Engineer: The target is a bacterial uroporphyrin-III C-methyltransferase: MARIELRRIYAPAGENEGFVVLVDRIWPRGISKERAGVDYWAKSIAPSSELRRWFGHIPDRFPEFESRYEHELDENPDVPGFLDLLGGHDRITLVYAAKDELHNNAVVLSAYLASRV

The starting antibody Fv, numbered sequentially along each chain, is: VH: QVQLVQSGAEVKKPGASVKVSCKASGYTSTASLYNWMRQAPGQGLEWMGWIYQVGGFITYADKFQGRVTFTLDTSISTAYMELSRLRSDDTAVYYCARKDLTIGDKKQVKWGQGTLVTVSS VL: DVVMTQSPLSLPVTLGQPASISCRSSQSPSLKYGYLFLHWYLQKPGQSPQLLIYLVSKRAWGVPDRFSGSGSGTDFTLKISRVEAEDVGVYYCMQAVRSLRTFGQGTKLEIK

Predicted complex (target, then binder):
């Protein structure tokens, strides 16, 4: 049973975060891979580049972004392997770069996992 | 493990509202989903909707859209369900169920003990 | 919306014998490449429901291995290899596709 938490990658890391998974398609600016503390970069799980650019972190677009990203996840062949990977750990932290901690892809992914799995 | 304790039984008149609380204890997770269900006497389970702790995501079942409101008070780890414009066929035991965001083997979902709401004139 | 249909609705079983409960969905509760979001719950007499099986075939925490789930497409089965007295109650299947939940009508299992 893997317990999953979310954290903005630029925020201070907590104690005992377990397996740290980056869920953005683009590597966060200003953080080297050596210092990020990221154990796995789930690039293929992140929203498509096209969807990410369209969303542009515009809050009014978030409901449609949620629907479209959930659809991408429903069609994504890498999701089953990702779930198996997550299930192999006792504790997981999903990290993301977006400044809006309520309207971002990690939040949508976490709601998808909580509601569907 | 987590325990969920719901508020006590209520008797209401038609047209009134009821607000059922669901207090979680033993929680350390910030990413949890609360489902609400009900069960009329002698009947099966009926899903009313869910609320997710992060991002303000809420889904109401179509049957209850416009009459039900879910809220969370994270400072006291308590979820609420308020049902308005009560009718006699709203008489049921109301359940909350909390799922922490977890993946993998041996999944757990905790249910509250249920809250009987009786609607009678 | 997805309609879940269980059979039988009443299931008397001799102690120690196997039991089988069917669940049919009006639409497959699946992702294209992923899991089938079909779960089973047990409500024992006087208790809140408890999760038995999730994602068709995975046992929840604390569930004995005499419980198993199977199925594909729209047809799903819960099996108990050897019924014990503590297994009495009402069994529900539930689908959870696209953020919605739908329960079956329930199957009441009793010892005859």
């Amino acid at each position: 049973m893997a317990r999953i938490e979310l954290r903005r990658i630029y925020a201070p890391a907590g104690e005992n975060e377990g397996f740290v998974v980056l869920v953005d398609r683009i590597w966060p600016r200003g953080i080297s891979k050596e210092r990020a503390g990221v154990d796995y970069w789930a690039k293929s799980i992140a929203p498509s580049s096209e969807l990410r650019r369209w969303f542009g972190h515009i809050p009014d677009r978030f409901p449609e972004f949620e629907s479209r990203y959930e659809h991408e996840l429903d069609e994504n062949p890498d999701v089953p392997g990702f779930l198996d990977l997550l299930g192999g750990h006792d504790r997981i932290t999903l990290v993301y770069a977006a400044k809006d901690e309520l309207h971002n892809n990690a939040v949508v992914l976490s709601a998808y996992l909580a509601s569907r799995v | 493990q987590v325990q969920l304790v719901q508020s006590g039984a209520e008797v209401k008149k038609p047209g009134a509202s009821v607000k059922v609380s669901c207090k979680a204890s033993g929680y350390t997770s910030t990413a949890s989903l609360y489902n609400w269900m009900r069960q009329a006497p002698g009947q099966g389970l009926e899903w009313m909707g869910w609320i997710y702790q992060v991002g303000g995501f809420i889904t109401y079942a179509d049957k209850f859209q416009g009459r039900v409101t879910f809220t969370l008070d994270t400072s006291i780890s308590t979820a609420y369900m308020e049902l308005s414009r009560l009718r006699s066929d709203d008489t049921a035991v109301y359940y909350c169920a909390r799922k922490d965001l977890t993946i993998g083997d041996k999944k757990q979902v905790k249910w509250g003990q249920g809250t009987l709401v009786t609607v009678s004139s | 919306d997805v309609v879940m249909t269980q059979s039988p609705l009443s299931l008397p079983v001799t102690l120690g014998q196997p039991a089988s409960i069917s669940c049919r969905s009006s639409q497959s509760p699946s992702l294209k490449y992923g899991y089938l979001f079909l779960h089973w719950y047990l409500q024992k007499p006087g208790q809140s429901p408890q999760l038995l099986i999730y994602l068709v075939s995975k046992r929840a925490w604390g569930v004995p291995d005499r419980f198993s789930g199977s199925g594909s497409g729209t047809d799903f089965t819960l099996k108990i290899s050897r019924v014990e007295a503590e297994d009495v109650g009402v069994y529900y299947c539930m689908q959870a596709v696209r953020s919605l939940r739908t329960f079956g009508q329930g199957t009441k299992l009793e010892i005859k």

Analyst: All structures and binding outcomes here are computed predictions, not measurements.

Engineer: What does heavy-chain Phe57Trp + Asp100Tyr do?

Analyst: The design is less likely to bind, by the model. Phe57 rests against target Phe62, Glu66, Val107, Val108 and Ala111, while Asp100 forms a salt bridge with target Arg3. The variant cannot be placed reliably. A crowded ring or the lost charge could be responsible, but this step does not separate them.

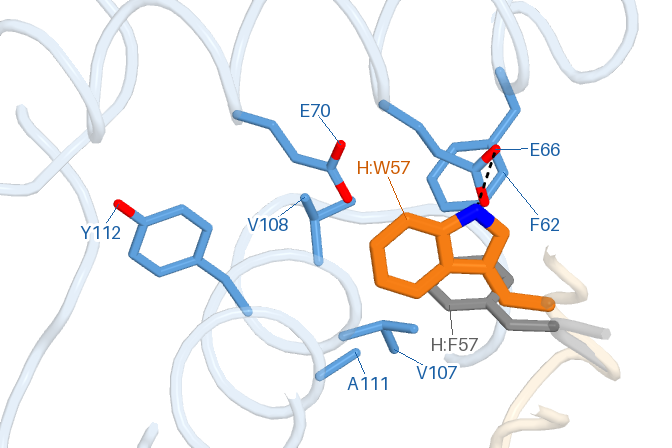
Heavy-chain Phe57Trp, with the old side chain gray, the new one orange and target residues, including Phe62, Glu66 and Val107, blue. Each close-up shows one of several predicted models, with close polar atoms joined by dashes; the text goes by what most predictions agree on, which may be fewer bonds.

Engineer: And light-chain Phe37Arg, made on the starting design?

Analyst: By the model, binding is less likely. Phe37 lies against target Arg116 and Val117, and no dependable pose emerges with arginine. Trading a flat, nonpolar ring for a positive charge beside Arg116 probably suits this patch poorly.

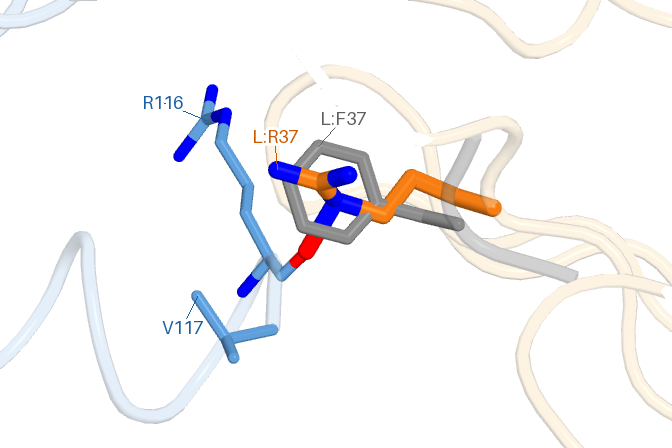
Light-chain Phe37Arg beside target Arg116 and Val117.

Engineer: How about heavy-chain Leu33Ile?

Analyst: The model finds it less likely to bind, so the start remains the incumbent. Leu33 touches target Ala114 and Ser115 on a helix, and the variant's placement is uncertain. Isoleucine is the same size but branches nearer the backbone, which suggests that shape matters here.

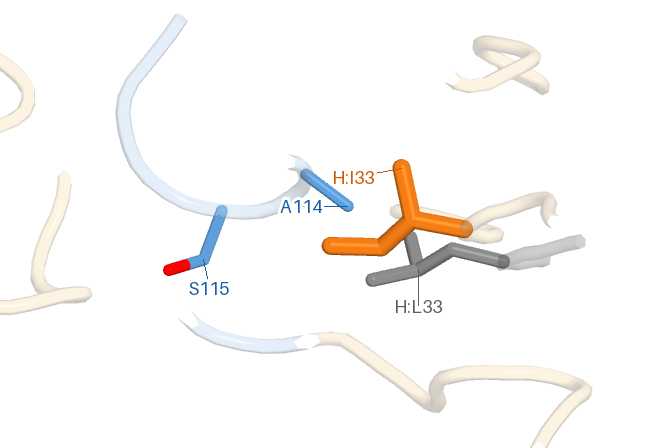
Heavy-chain Leu33Ile with target Ala114 and Ser115.

Engineer: What comes of light-chain Tyr33Val?

Analyst: This one is more likely to bind, by the model, and becomes the incumbent. Tyrosine lies along target Glu75, Asn76 and Pro77, whereas valine meets target Asp74. Light-chain Phe37 gains target Tyr112, and heavy-chain Lys99 and light-chain His39 gain hydrogen bonds to the target backbone. Losses include the salt bridge from light-chain Arg98 to Asp74. The smaller side chain may let the loop settle more comfortably.

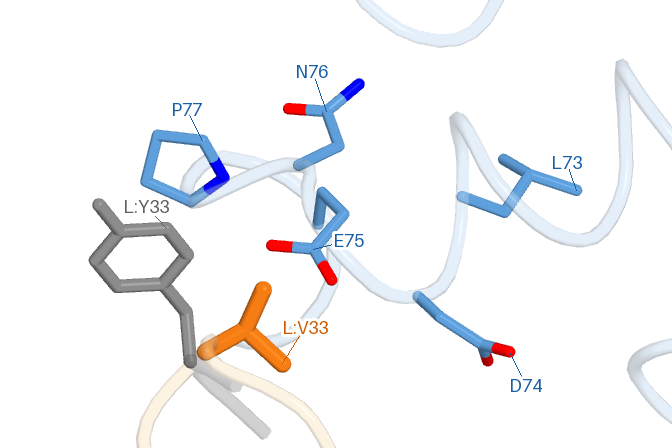
Light-chain Tyr33Val along the target stretch from Leu73 to Pro77.

Engineer: With that swap carried forward, what about heavy-chain Gly55Asp?

Analyst: The model rates it far less likely to bind. Gly55 only grazes target Leu102 and Val107, and the aspartate variant has no trustworthy pose. A charge beside those nonpolar residues may be costly, or the loop may need glycine's backbone freedom.

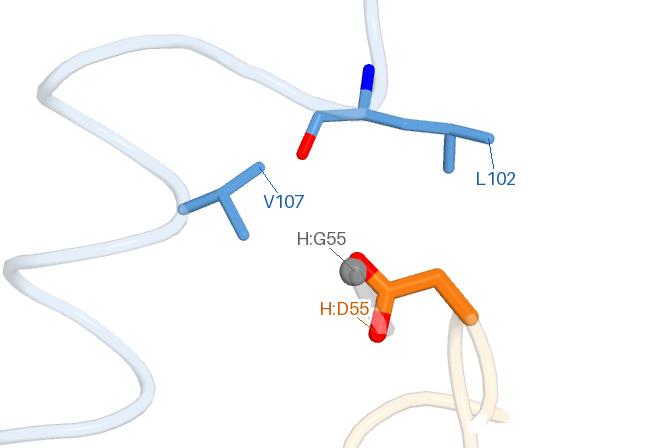
Heavy-chain Gly55Asp, laid onto the earlier design's pose, near target Leu102 and Val107.

Engineer: How does heavy-chain Val54Leu fare?

Analyst: Binding becomes more likely in the model, making this the new incumbent. Valine touches target Val107, while leucine reaches Leu6 on a target strand. Heavy-chain Ile103 picks up target Leu83 and Val117, although heavy-chain Lys99 loses hydrogen bonds to the target backbone. The longer nonpolar side chain plausibly fills the space between strand and helix better.

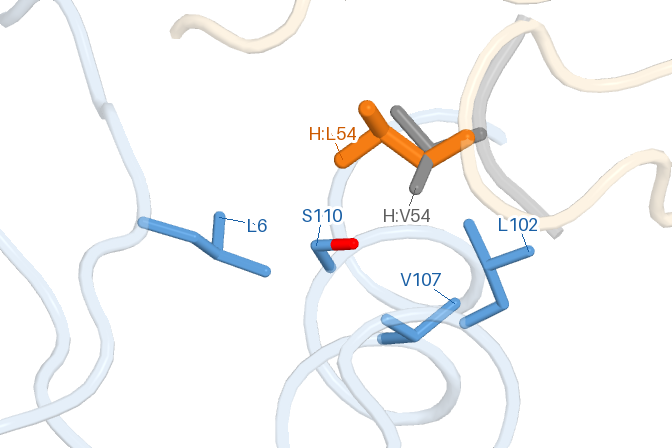
Heavy-chain Val54Leu among target Leu6, Leu102, Val107 and Ser110.

Engineer: The next step is heavy-chain Trp50Lys. What happens?

Analyst: It is far less likely to bind than the incumbent, by the model. Trp50 sits against target Ala111, and with lysine the complex is not reliably resolved. A flexible, charged chain is presumably a poor substitute for a broad ring over that small nonpolar residue.

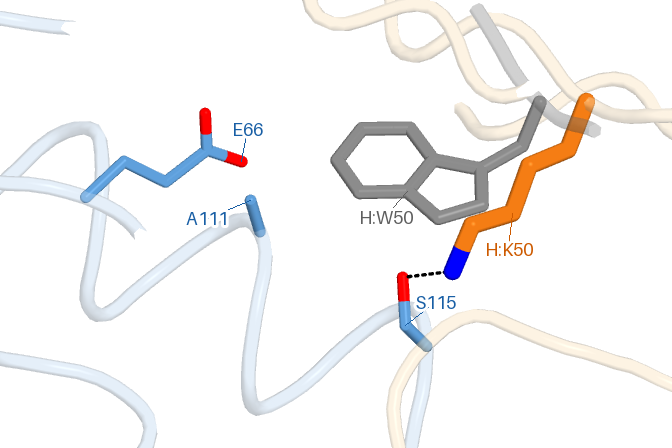
Heavy-chain Trp50Lys with target Glu66, Ala111 and Ser115.

Engineer: And heavy-chain Leu101Ile?

Analyst: That swap leaves the design far less likely to bind, by the model. Leu101 makes a backbone-to-backbone hydrogen bond with target Ile4 and nestles among target Ile4, Ser110 and Ala114. The new contacts are uncertain, but branching next to the backbone could disturb both the strand pairing and the side chain's fit.

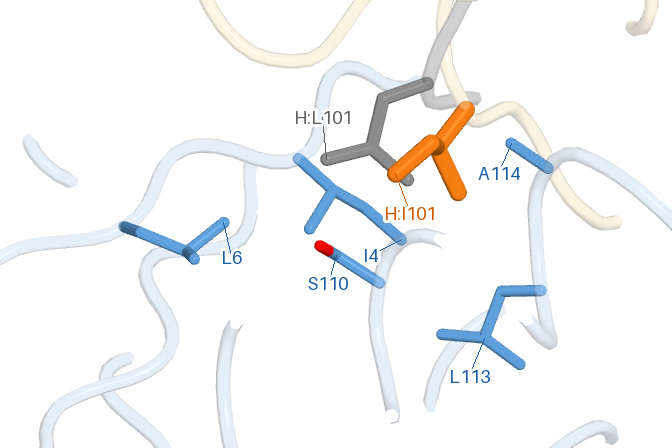
Heavy-chain Leu101Ile amid target Ile4, Leu6, Ser110, Leu113 and Ala114.

Engineer: What does heavy-chain Tyr52Leu give?

Analyst: A design the model considers far less likely to bind. Tyr52 hydrogen-bonds to target Ser110 and leans on both that residue and target Ala111. Leucine yields no clear pose. It has neither the hydroxyl nor the ring, and either absence could matter.

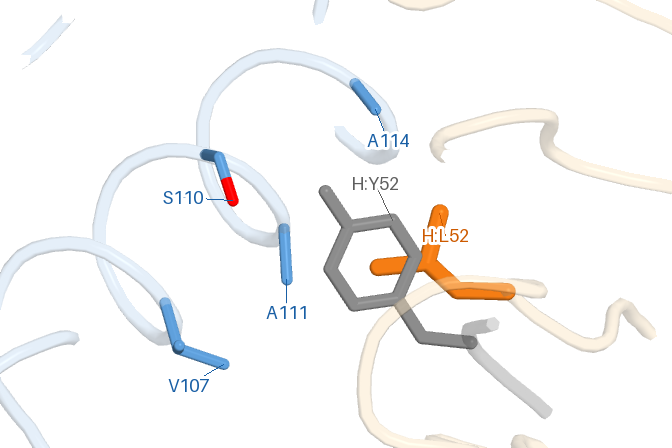
Heavy-chain Tyr52Leu facing target Val107, Ser110, Ala111 and Ala114.

Engineer: How does light-chain Phe37Ile compare with the incumbent?

Analyst: By the model, it is far less likely to bind. Phenylalanine spans target Tyr112, Arg116 and Val117, whereas isoleucine merely brushes Arg116. Light-chain Val33 also loses its backbone hydrogen bond with target Asp74, though some contacts appear elsewhere. Since arginine also does worse here, the position seems to need the ring's shape, beyond being nonpolar.

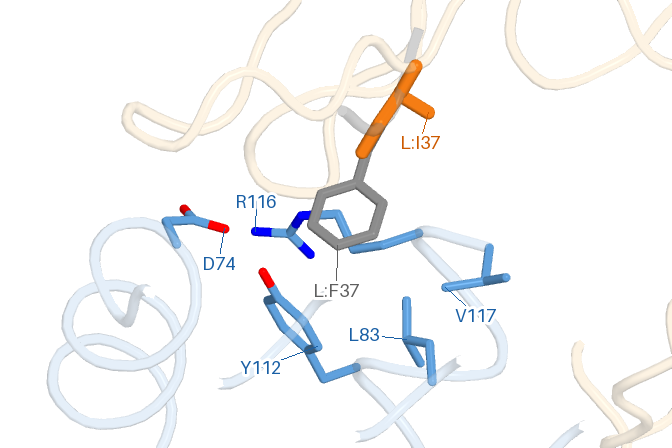
Light-chain Phe37Ile with target residues including Tyr112, Arg116 and Val117.

Engineer: What about light-chain Leu31Arg + Leu55Phe?

Analyst: Together they make binding less likely in the model. Leu31 touches target Glu75, but arginine finds no lasting partner despite that acid's opposite charge. Phe55 keeps leucine's contact with target Val117 and adds target Leu83, while heavy-chain Ile103 loses both. The ring may compete for that surface, but neither swap can be blamed alone.

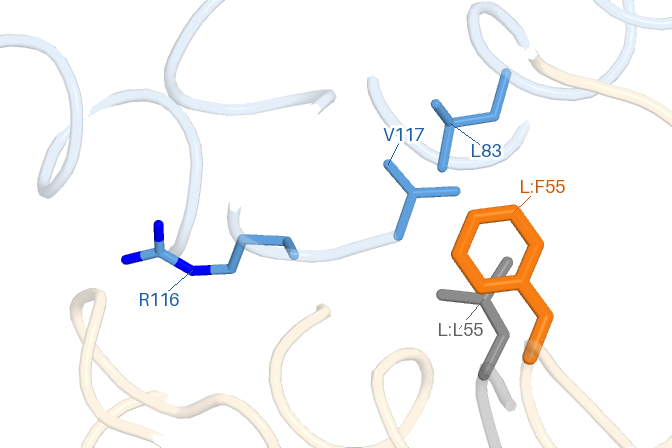
Light-chain Leu55Phe near target Leu83, Arg116 and Val117.

Engineer: And the heavy-chain swap Ile103Val?

Analyst: Less likely to bind, by the model, so the incumbent stands. Valine retains the backbone hydrogen bond with target Ala2 and the contacts with target Ile4 and Leu86, but gives up target Leu83 and Val117. Being a carbon shorter, it probably underfills this hydrophobic pocket.

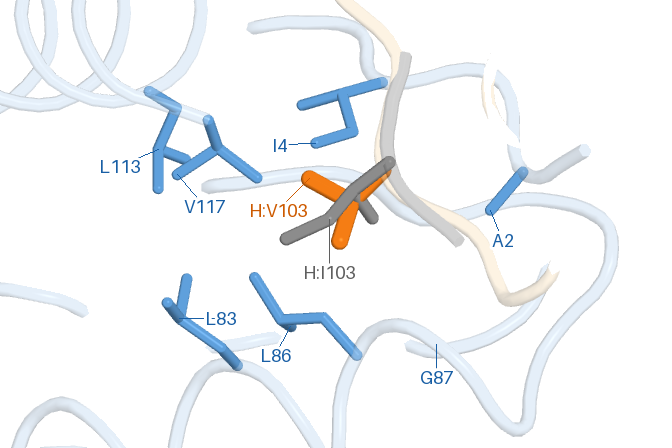
Heavy-chain Ile103Val with target residues including Ala2, Ile4, Leu83, Leu86 and Val117.

Engineer: What follows from heavy-chain Ala31Leu + light-chain Arg101Gln?

Analyst: The pair is far more likely to bind, by the model, and both swaps enter the incumbent. Ala31 has no consistent target contact, whereas leucine reaches target Glu5 and Leu6. Arg101 hydrogen-bonds to target Ser115 but presses against the like-charged target Arg116; neutral glutamine bonds to the Ser115 backbone. Heavy-chain Lys99 also regains hydrogen bonds to the backbone of target Ala114 and Val117. Added packing and reduced repulsion may both help, though their shares are unknown.

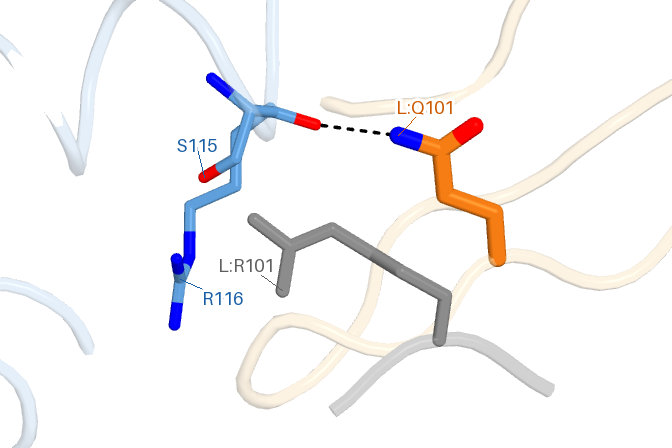
Light-chain Arg101Gln beside target Ser115 and Arg116.

Engineer: How does heavy-chain Phe57Leu turn out?

Analyst: The model judges it more likely to bind, and it is kept. Leucine holds target Phe62 and Glu66 but drops the ring's contacts with target Val107, Val108 and Ala111, so the local contacts do not explain the gain. Elsewhere, heavy-chain Ile103 gains target Leu113, light-chain Phe37 gains target Leu83, and light-chain Ser99 hydrogen-bonds to target Glu70. Less bulk may let the whole Fv seat better.

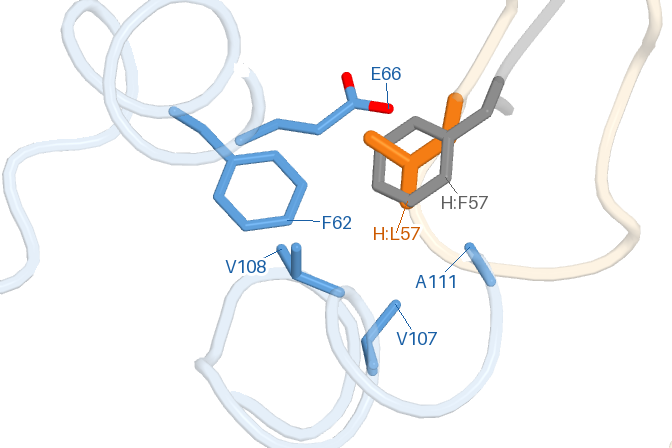
Heavy-chain Phe57Leu with target Phe62, Glu66, Val107, Val108 and Ala111.

Engineer: Which design ranks best overall?

Analyst: The one carrying heavy-chain Ala31Leu + Val54Leu + Phe57Leu and light-chain Tyr33Val + Arg101Gln. By the model, it is far more likely to bind than the start, and its interface is predicted with confidence. Its sequence is: VH: QVQLVQSGAEVKKPGASVKVSCKASGYTSTLSLYNWMRQAPGQGLEWMGWIYQLGGLITYADKFQGRVTFTLDTSISTAYMELSRLRSDDTAVYYCARKDLTIGDKKQVKWGQGTLVTVSS VL: DVVMTQSPLSLPVTLGQPASISCRSSQSPSLKVGYLFLHWYLQKPGQSPQLLIYLVSKRAWGVPDRFSGSGSGTDFTLKISRVEAEDVGVYYCMQAVRSLQTFGQGTKLEIK

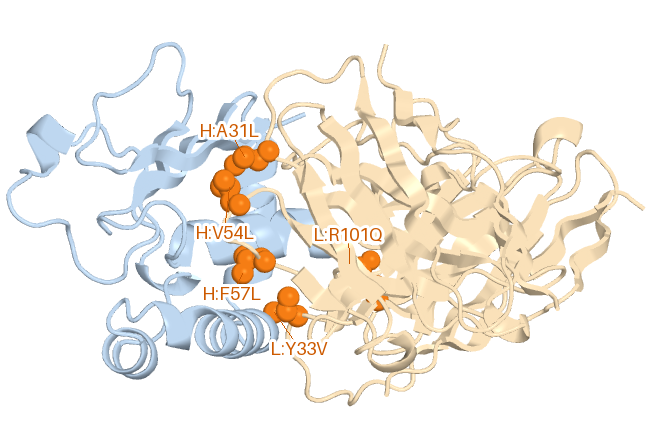
The whole final complex, with the target pale blue, the binder pale orange and the side chains that differ from the start as orange spheres.

Engineer: So what does this target want from a binder?

Analyst: The predictions favor closely fitted nonpolar side chains around the target's C-terminal helix, with backbone pairing along its N-terminal stretch. Heavy-chain Leu101 and Ile103 supply that pairing, to target Ile4 and Ala2, and fill the adjoining hydrophobic surface. Heavy-chain Leu33, Trp50 and Tyr52 cover the helix, with the tyrosine hydrogen-bonding to target Ser110. Light-chain Phe37 lays a ring against target Tyr112, Arg116 and Val117.

Around that core, they favor leucine at heavy-chain 54 and 57, glycine at heavy-chain 55 and a compact valine at light-chain 33. Leucine at heavy-chain 31 and neutral glutamine at light-chain 101 are supported only as a pair.

They argue against positive charge beside target Arg116, charged replacements at heavy-chain 50 and 55, and loss of the core's aromatic rings. Even conservative changes, such as isoleucine for leucine at heavy-chain 33 or 101, or valine at heavy-chain 103, are predicted to make binding less likely.